# Reading a nanobody interface with a phage head-tail adaptor

The target is a phage head-tail adaptor, or possibly one domain of it: MDVAAMNVRIMFQKNEMVSDAIGNHENVWTDYYSCHATISDSQGKSSAETGAAGQTVAHPDISFTVRFCRKAKAVDTTGFRILWDGGIYDILKVDHLNNKKRALKFKCEKAGR

The starting binder is a nanobody (VHH) of 120 residues: QVQLQESGGGLVQPGGSLRLSCAASGFTLSRNVMYWVRQAPEKGLEWVSTISGSFGLRYYKDSVKGRFTVSRDNAKNTLYLQMNSLKPEDAAQYYCATDLGPRPDYYYYRGQGTQVTVSS

Co-folded model of the target and the binder:
């Protein structure tokens, strides 16, 4: 259930297109905003996948709930990702939790590898 | 072109220390997330530590917290892993890595590695 409601430090990273000295464009994931988050697991989504050799292979769905603020409010599902604990997390949905200006919940899927 | 070169490995007794280095060229190390990973014989890659971009937020695998420290020298474009209180289970080939390539492979760019051996 709750392992003392894990409170972890995360990094929101923003995708930025930068040009190098010879005119090539590069996507760079720059650090945007770091804050503490409460982690919760999503259930049921990946239960249909079973890996080879008797292991269960699933995309772990993790949600990060953070305090509402101007910087966190600007995070969307296409231009941002979350870095935490050696993993990169794609943001699938932003949930305002029916609470104006209190918290934001980011439903995420851990990127492969 | 992107290159990563690890060094600083060696043979050490349990409880000893080593400092690994990772010299980077072809990209700015401090703008990009960087990883330390390791591989023991006949095992897959195991994540050890991460440092983020410009803010320098650091993460560690639980089994190395308090013993390992990731850091970097931006002027030298070099990443470090200070390893203290080494244990036999830390013995592995150590690699630094970054995600400048396809997103699904966090460790797309990595060097040749440097061997850490812990014997007693």
């Amino acid at each position: 259930m709750d392992v003392a409601a894990m409170n972890v430090r995360i990094m929101f990273q923003k995708n930025e297109m930068v040009s190098d000295a010879i005119g090539n464009h590069e996507n760079v994931w720059t650090d945007y905003y770091s804050c503490h988050a409460t982690i919760s697991d999503s259930q049921g989504k990946s239960s249909a996948e079973t890996g080879a050799a008797g292991q269960t292979v699933a995309h772990p769905d993790i949600s990060f709930t953070v305090r509402f603020c101007r910087k966190a409010k600007a995070v969307d599902t296409t231009g941002f990702r979350i870095l935490w604990d050696g993993g990169i997390y794609d943001i699938l949905k932003v949930d305002h939790l029916n609470n104006k200006k209190r918290a934001l919940k980011f439903k995420c899927e851990k990127a492969g590898r | 072109q992107v290159q990563l070169q690890e060094s600083g490995g060696g043979l050490v007794q349990p409880g000893g220390s080593l400092r690994l280095s990772c010299a980077a060229s072809g990209f700015t190390l401090s703008r990009n997330v960087m990883y330390w990973v390791r591989q023991a014989p006949e095992k897959g890659l195991e994540w050890v530590s991460t440092i983020s971009g410009s803010f320098g937020l650091r993460y560690y695998k639980d089994s190395v917290k308090g013993r390992f420290t990731v850091s970097r020298d931006n002027a030298k474009n070099t990443l470090y892993l200070q390893m203290n209180s080494l244990k036999p289970e830390d013995a592995a080939q150590y690699y630094c890595a970054t995600d400048l390539g396809p997103r699904p492979d966090y460790y797309y760019y990595r060097g040749q590695g440097t061997q850490v051996t812990v014997s007693s």

The site consists mostly of target strands, with adjoining loops around Asp85 and Ala111. The binder's CDR2 lies against target Arg9, Met11 and Asp31, and joins CDR1 in covering target Leu83. Framework Trp47 rests on target Asp85 and Gly86, while CDR3 reaches target Arg81, Ile88, Asp90 and the end of the chain. Numbering runs sequentially along each chain and follows no antibody scheme.

All structures and changes in binding described here are computed predictions, unconfirmed by measurement. Each candidate is made from the best design so far and compared with it.

## CDR3 and the surface around target Asp90

The first candidate sets p.Arg103Tyr against the starting design, and the predicted advantage goes to the start by a wide margin. Binder Arg103 forms a salt bridge with target Asp90, which a neutral tyrosine cannot reproduce. The variant cannot be placed reliably on the target, so the lost charge pair is a likely cause, inferred from the original contact. Arginine stays.

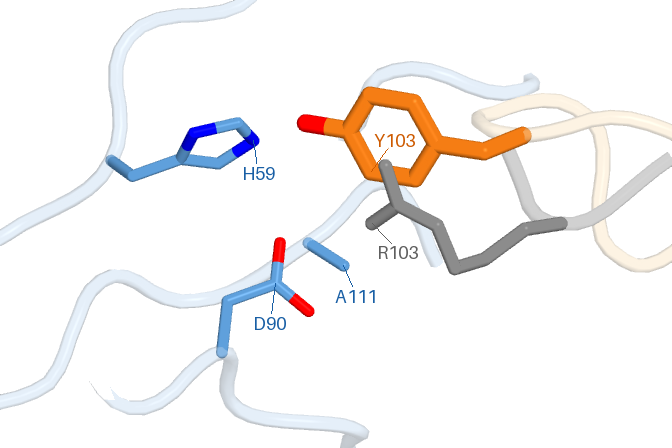
The p.Arg103Tyr mutation, with the old side chain in gray, the new one in orange, and target His59, Asp90 and Ala111 in blue. Only one of the repeated predictions is pictured each time, with dashes for its possible hydrogen bonds; the text goes by what most predictions agree on, which may be fewer bonds.

Once p.Pro104His is made, the binder is expected to grip the target more loosely. Binder Pro104 only grazes target Gly112 and Arg113, whereas histidine hydrogen-bonds to target Asp90 and leans on Ala111. These added contacts do not explain the decline. Proline restricts its backbone and may help shape CDR3, and it is retained.

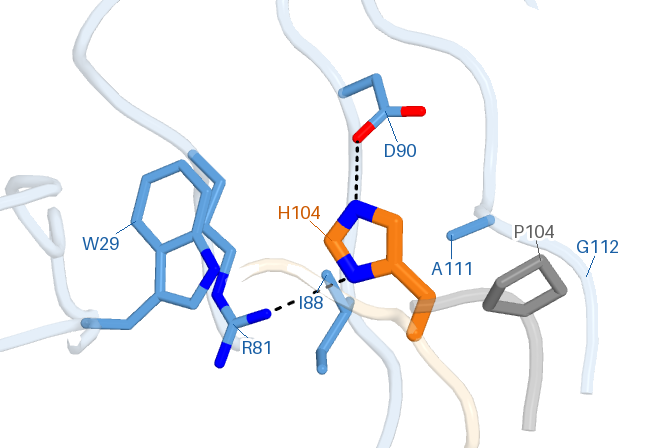
The p.Pro104His mutation near target Asp90, Ala111 and Gly112.

Of the starting design and the p.Tyr106Pro variant, the better predicted binder is the start. Binder Tyr106 lies against target Gly87, Ile88 and Ala111 through Arg113, and hydrogen-bonds to the backbone of Ile88 and Ala111. Proline keeps no lasting contact, presumably because it has neither the reach of the aromatic ring nor a hydrogen-bond donor. The mutation is dropped.

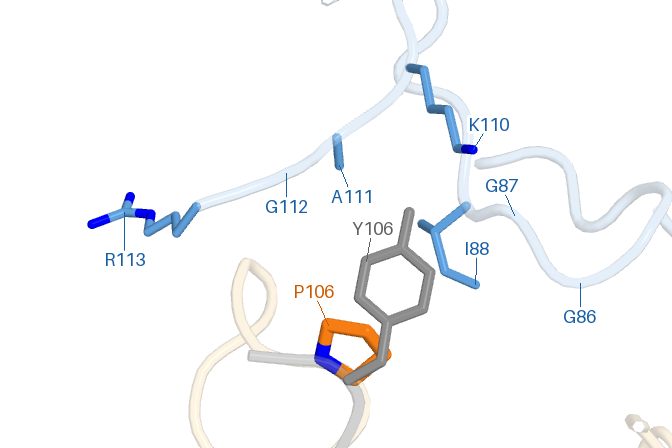
The p.Tyr106Pro mutation among target Gly87, Ile88, Ala111, Gly112 and Arg113.

## CDR2, CDR1 and the target strands

With p.Phe55Met, the modelled binder appears to hold the target more tightly. Binder Phe55 touches target Met11, Asp31 and Ser34. Methionine gives up Ser34 but keeps the other contacts, including the hydrogen bond from its own backbone to Asp31. No new contact accounts for the gain, though a flexible nonpolar chain may settle here more easily than a rigid ring. Met55 is carried forward.

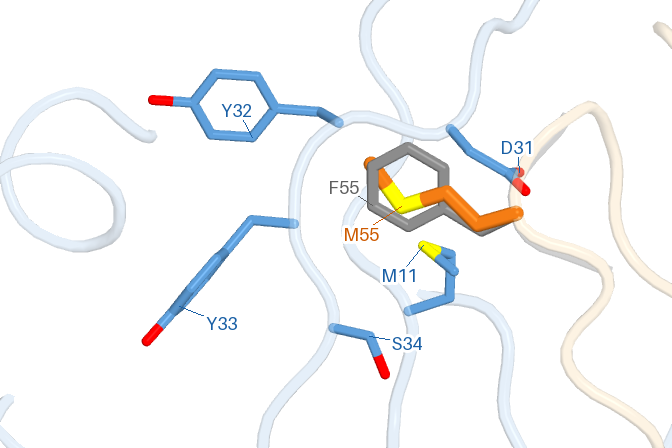
The p.Phe55Met mutation beside target Met11, Asp31 and Ser34.

Comparing p.Tyr59Leu with the best design so far, the prediction strongly favors the existing design. Binder Tyr59 does two jobs: it packs against target Leu83, Trp84 and Asp85, and it hydrogen-bonds to the backbone of target Arg9 and Leu83. The leucine variant yields no trustworthy arrangement of the complex. A shorter side chain without a hydroxyl probably cannot do both jobs, and tyrosine stays.

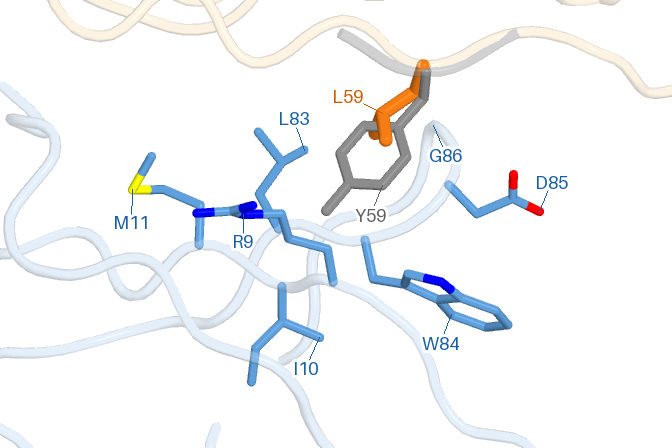
The p.Tyr59Leu variant laid onto the earlier design's pose, with target Arg9, Leu83, Trp84 and Asp85.

After p.Asn32Tyr, the binder is predicted to grip about as tightly as before. Binder Asn32, in CDR1, has no stable partner, and tyrosine merely brushes target Glu26 and Val28. Elsewhere, binder Thr50 gains a hydrogen bond to the backbone of target Asp85, while binder Tyr106 loses contact with target Gly87. These small shifts may offset each other. The mutation is not adopted.

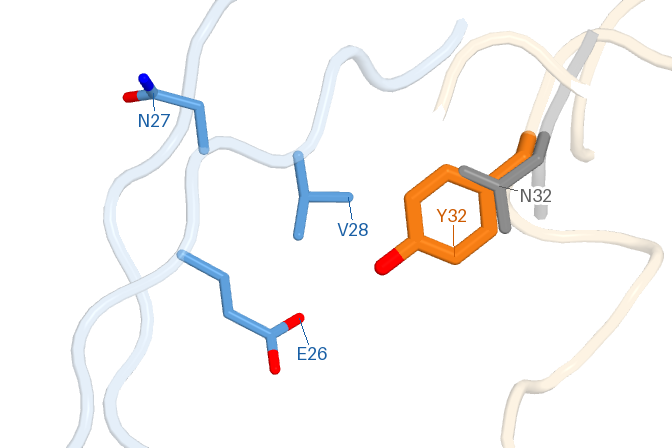
The binder's p.Asn32Tyr mutation near target Glu26, Asn27 and Val28.

Between the best design so far and its p.Leu57Ile variant, the former is computed to bind better. Binder Leu57 rests against target Arg9 and Met11. Isoleucine keeps both and adds target Ser34, so the contacts alone leave the result unexplained. Branching next to the backbone may suit this spot less well, even though the two residues are isomers. Leucine is kept.

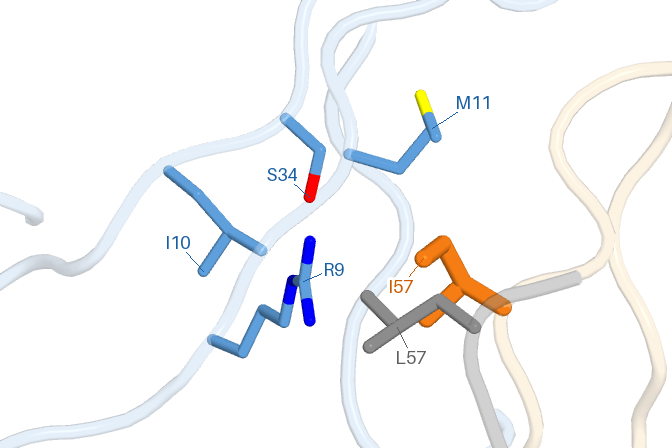
The p.Leu57Ile mutation with target Arg9, Ile10, Met11 and Ser34.

With p.Tyr35Ile and p.Gly53Ile together, predicted binding is far weaker. Binder Tyr35 lightly touches target Gly86 and Ile88, and the backbone of binder Gly53 hydrogen-bonds to target Asp31. The variant has no dependable modelled position. Replacing glycine with a bulky residue could distort the CDR2 turn, but the two mutations cannot be judged separately. Both are discarded.

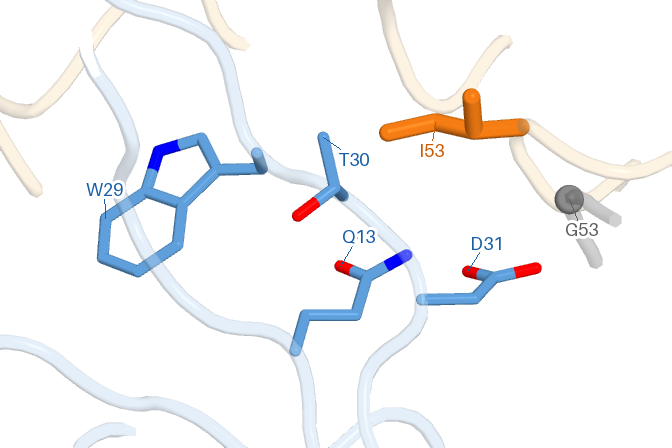
The p.Gly53Ile mutation near target Gln13, Trp29, Thr30 and Asp31.

For p.Leu57Gln versus the best design so far, the computed advantage lies heavily with the existing design. Like leucine, glutamine packs against target Arg9 and Met11, and it adds hydrogen bonds to Arg9, the Arg9 backbone and Ser34. Binder Tyr106 meanwhile loses target Gly87. A polar amide must shed water to enter an interface, and the new bonds may not repay that cost. Leucine again stays.

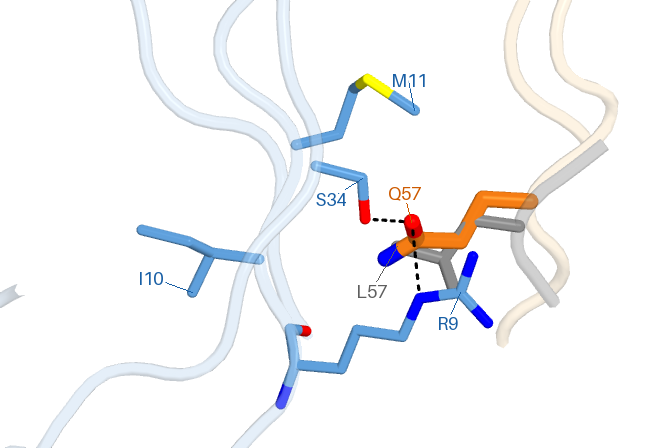
The p.Leu57Gln mutation with target Arg9, Met11 and Ser34.

## Around target Leu83, Arg9 and Asp31

Once p.Thr50Phe and p.Pro102Met are made, the binder is expected to hold on much more loosely. Binder Thr50 contacts target Leu83, and phenylalanine extends that contact to Asp85 and Gly86. Binder Pro102 skims target Trp29, while methionine finds no steady partner. The large ring may crowd the target loop, although this pair does not isolate its effect. The candidate is set aside.

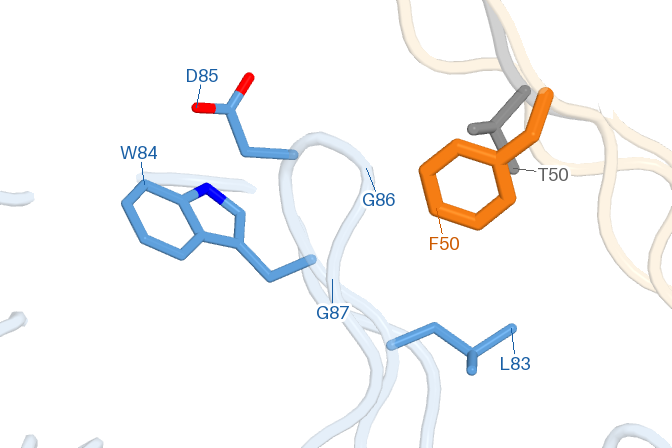
The p.Thr50Phe mutation beside target Leu83, Asp85 and Gly86.

Of the best design so far and the p.Leu57His variant, the existing design is by far the better predicted binder. Histidine keeps target Met11 but loses Arg9. Binder Tyr59 also loses its hydrogen bonds to the backbone of target Arg9 and Leu83, and binder Trp47 loses target Asp85. New contacts form, from binder Asn32 to target Val28 and from binder Thr50 and Tyr59 to target Gly86, but apparently do not compensate. One substitution seems to unsettle its neighbors, and it is rejected.

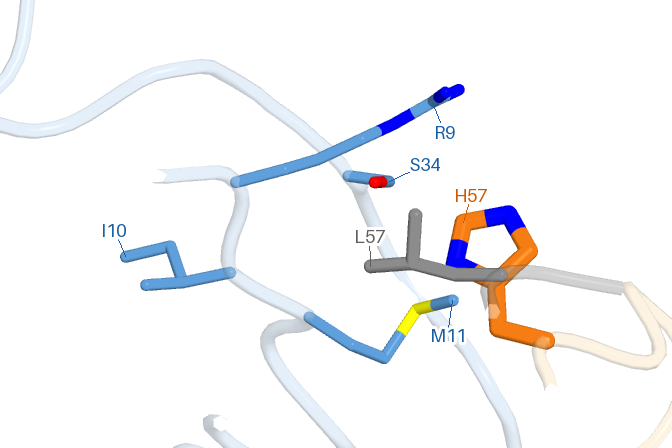
The p.Leu57His mutation near target Arg9, Met11 and Ser34.

With p.Val33Thr and p.Ser54Arg, the modelled binder appears to bind far less tightly. Binder Val33 sits against target Leu83, and the backbone of binder Ser54 hydrogen-bonds to target Asp31. No reliable complex emerges for the variant. Threonine adds polarity at a nonpolar contact and arginine adds bulk and charge to the turn, so either could be responsible. Neither is kept.

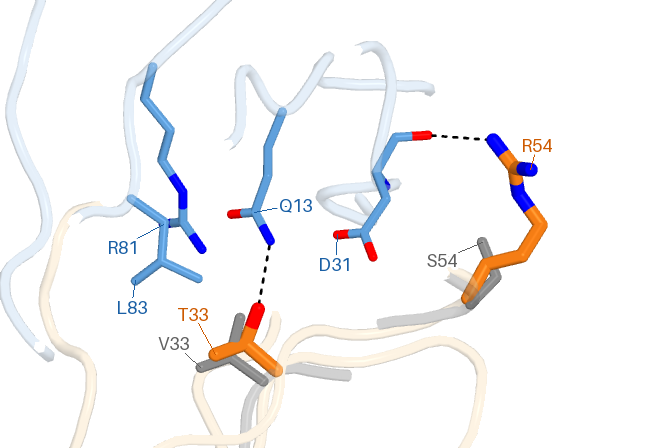
The p.Val33Thr and p.Ser54Arg mutations with target Gln13, Asp31, Arg81 and Leu83.

Setting p.Tyr59Ile plus p.Pro104Ala against the best design so far gives the latter a large predicted advantage. Binder Ile59 only grazes target Leu83, Asp85 and Gly86, without tyrosine's hydrogen bonds. Binder Ala104 brushes target Ala111 through Arg113 much as proline does. The visible loss is at position 59, consistent with the leucine result there, but alanine could also loosen CDR3. Both are dropped.

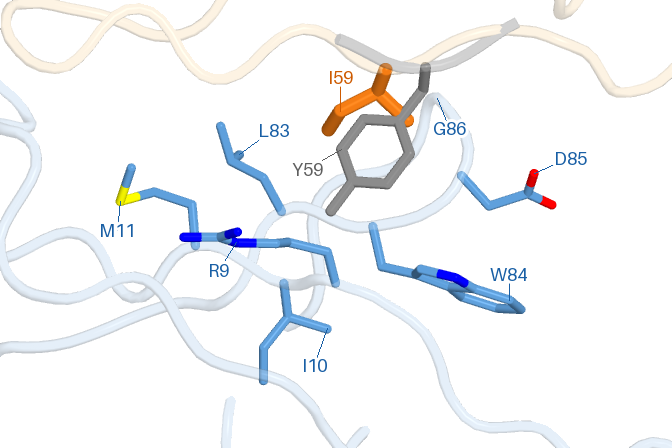
The p.Tyr59Ile mutation with target Arg9, Leu83, Asp85 and Gly86.

After p.Thr50Met and p.Tyr59Met, the predicted grip is much looser. Both original binder residues contact target Leu83, and Tyr59 also bonds to the target backbone. The variant's placement is too uncertain to show new contacts. Losing the tyrosine is a plausible cause, though Met50 may contribute, and the pair is not retained.

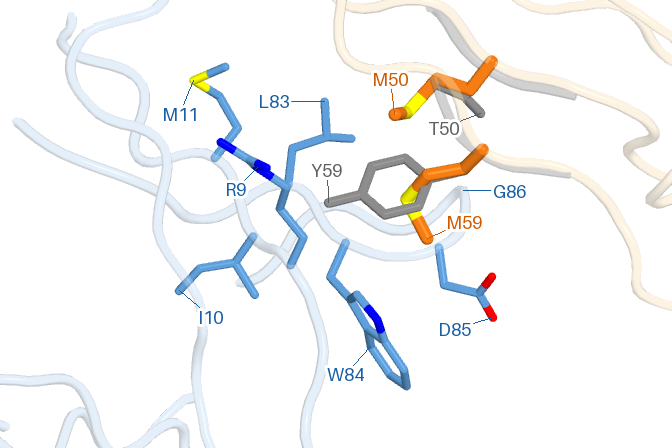
The p.Thr50Met and p.Tyr59Met variant laid onto the earlier design's pose, with target Arg9, Leu83, Trp84 and Asp85.

Between the best design so far and a candidate with p.Gly53Asn and p.Pro104Thr, the former is computed to bind far better. Binder Gly53 bonds through its backbone to target Asp31, and binder Pro104 lightly meets the target's last residues. This variant also lacks a credible bound position. Glycine and proline both have unusual backbone preferences, so either loop may change shape. Both original residues stay.

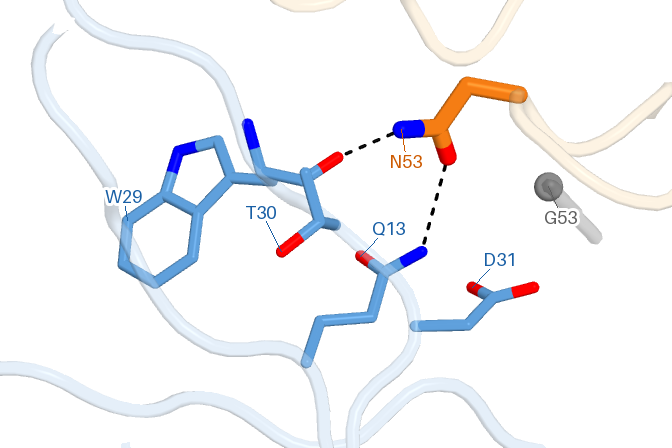
The p.Gly53Asn mutation near target Gln13, Trp29 and Asp31.

With p.Tyr35Phe and p.Pro102Met, the binder is predicted to bind more tightly. Where binder Tyr35 only brushes target Gly86 and Ile88, phenylalanine packs against both and against Leu83. Binder Met102 gives up proline's faint touch on target Trp29 and makes no lasting contact. Binder Thr50 gains a hydrogen bond to the backbone of target Asp85, while binder Tyr106 loses its bond to the backbone of target Ile88. Removing the hydroxyl may let the ring settle onto a nonpolar patch, but neither mutation is tested alone, so the gain belongs to the pair. Both are carried forward.

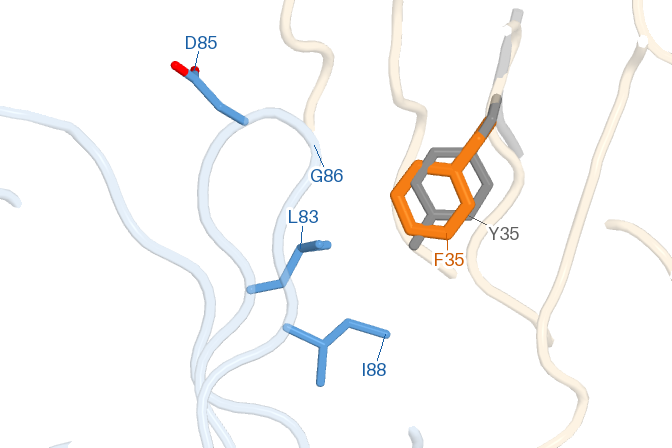
The p.Tyr35Phe mutation with target Leu83, Asp85, Gly86 and Ile88.

## The interface as a whole

The best design overall carries p.Tyr35Phe, p.Phe55Met and p.Pro102Met, and is predicted to bind far better than the start. Its sequence is: QVQLQESGGGLVQPGGSLRLSCAASGFTLSRNVMFWVRQAPEKGLEWVSTISGSMGLRYYKDSVKGRFTVSRDNAKNTLYLQMNSLKPEDAAQYYCATDLGMRPDYYYYRGQGTQVTVSS

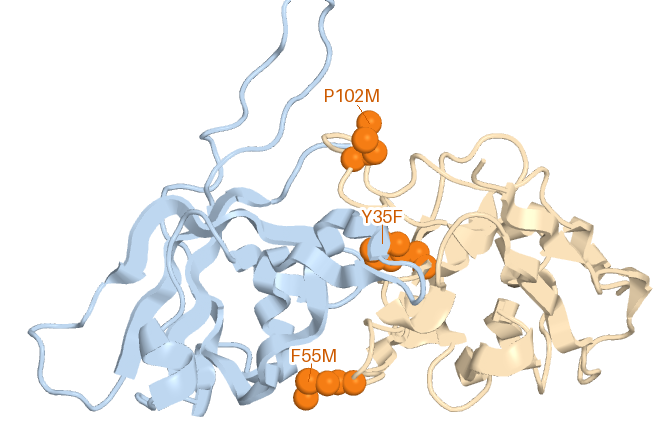
The whole final complex, with the target in pale blue, the binder in pale orange and the side chains that differ from the start as orange spheres.

The predictions favor a largely nonpolar cover over target Leu83 and the following loop, supplied by binder Val33, Phe35, Trp47 and a small Thr50. Beside them, binder position 59 favors tyrosine, which combines ring packing with hydrogen bonds to the target backbone. Over target Met11, the preferred binder residues are a flexible methionine at 55 and leucine at 57.

The favored polar anchors are the binder's compact Ser52, Gly53 and Ser54 turn on target Asp31, and salt bridges from binder Asp99 to target Arg81 and from binder Arg103 to target Asp90. CDR3 also does best with proline at 104 and tyrosine at 106, the latter spanning target Ile88 and Ala111.

In the binder, the predictions argue against removing the charge at 103, giving up the tyrosines at 59 and 106, or placing polar or beta-branched residues at 57. With less certainty, since the evidence comes from paired mutations, they also discourage polarity at 33 and added bulk at 50, 53 and 54.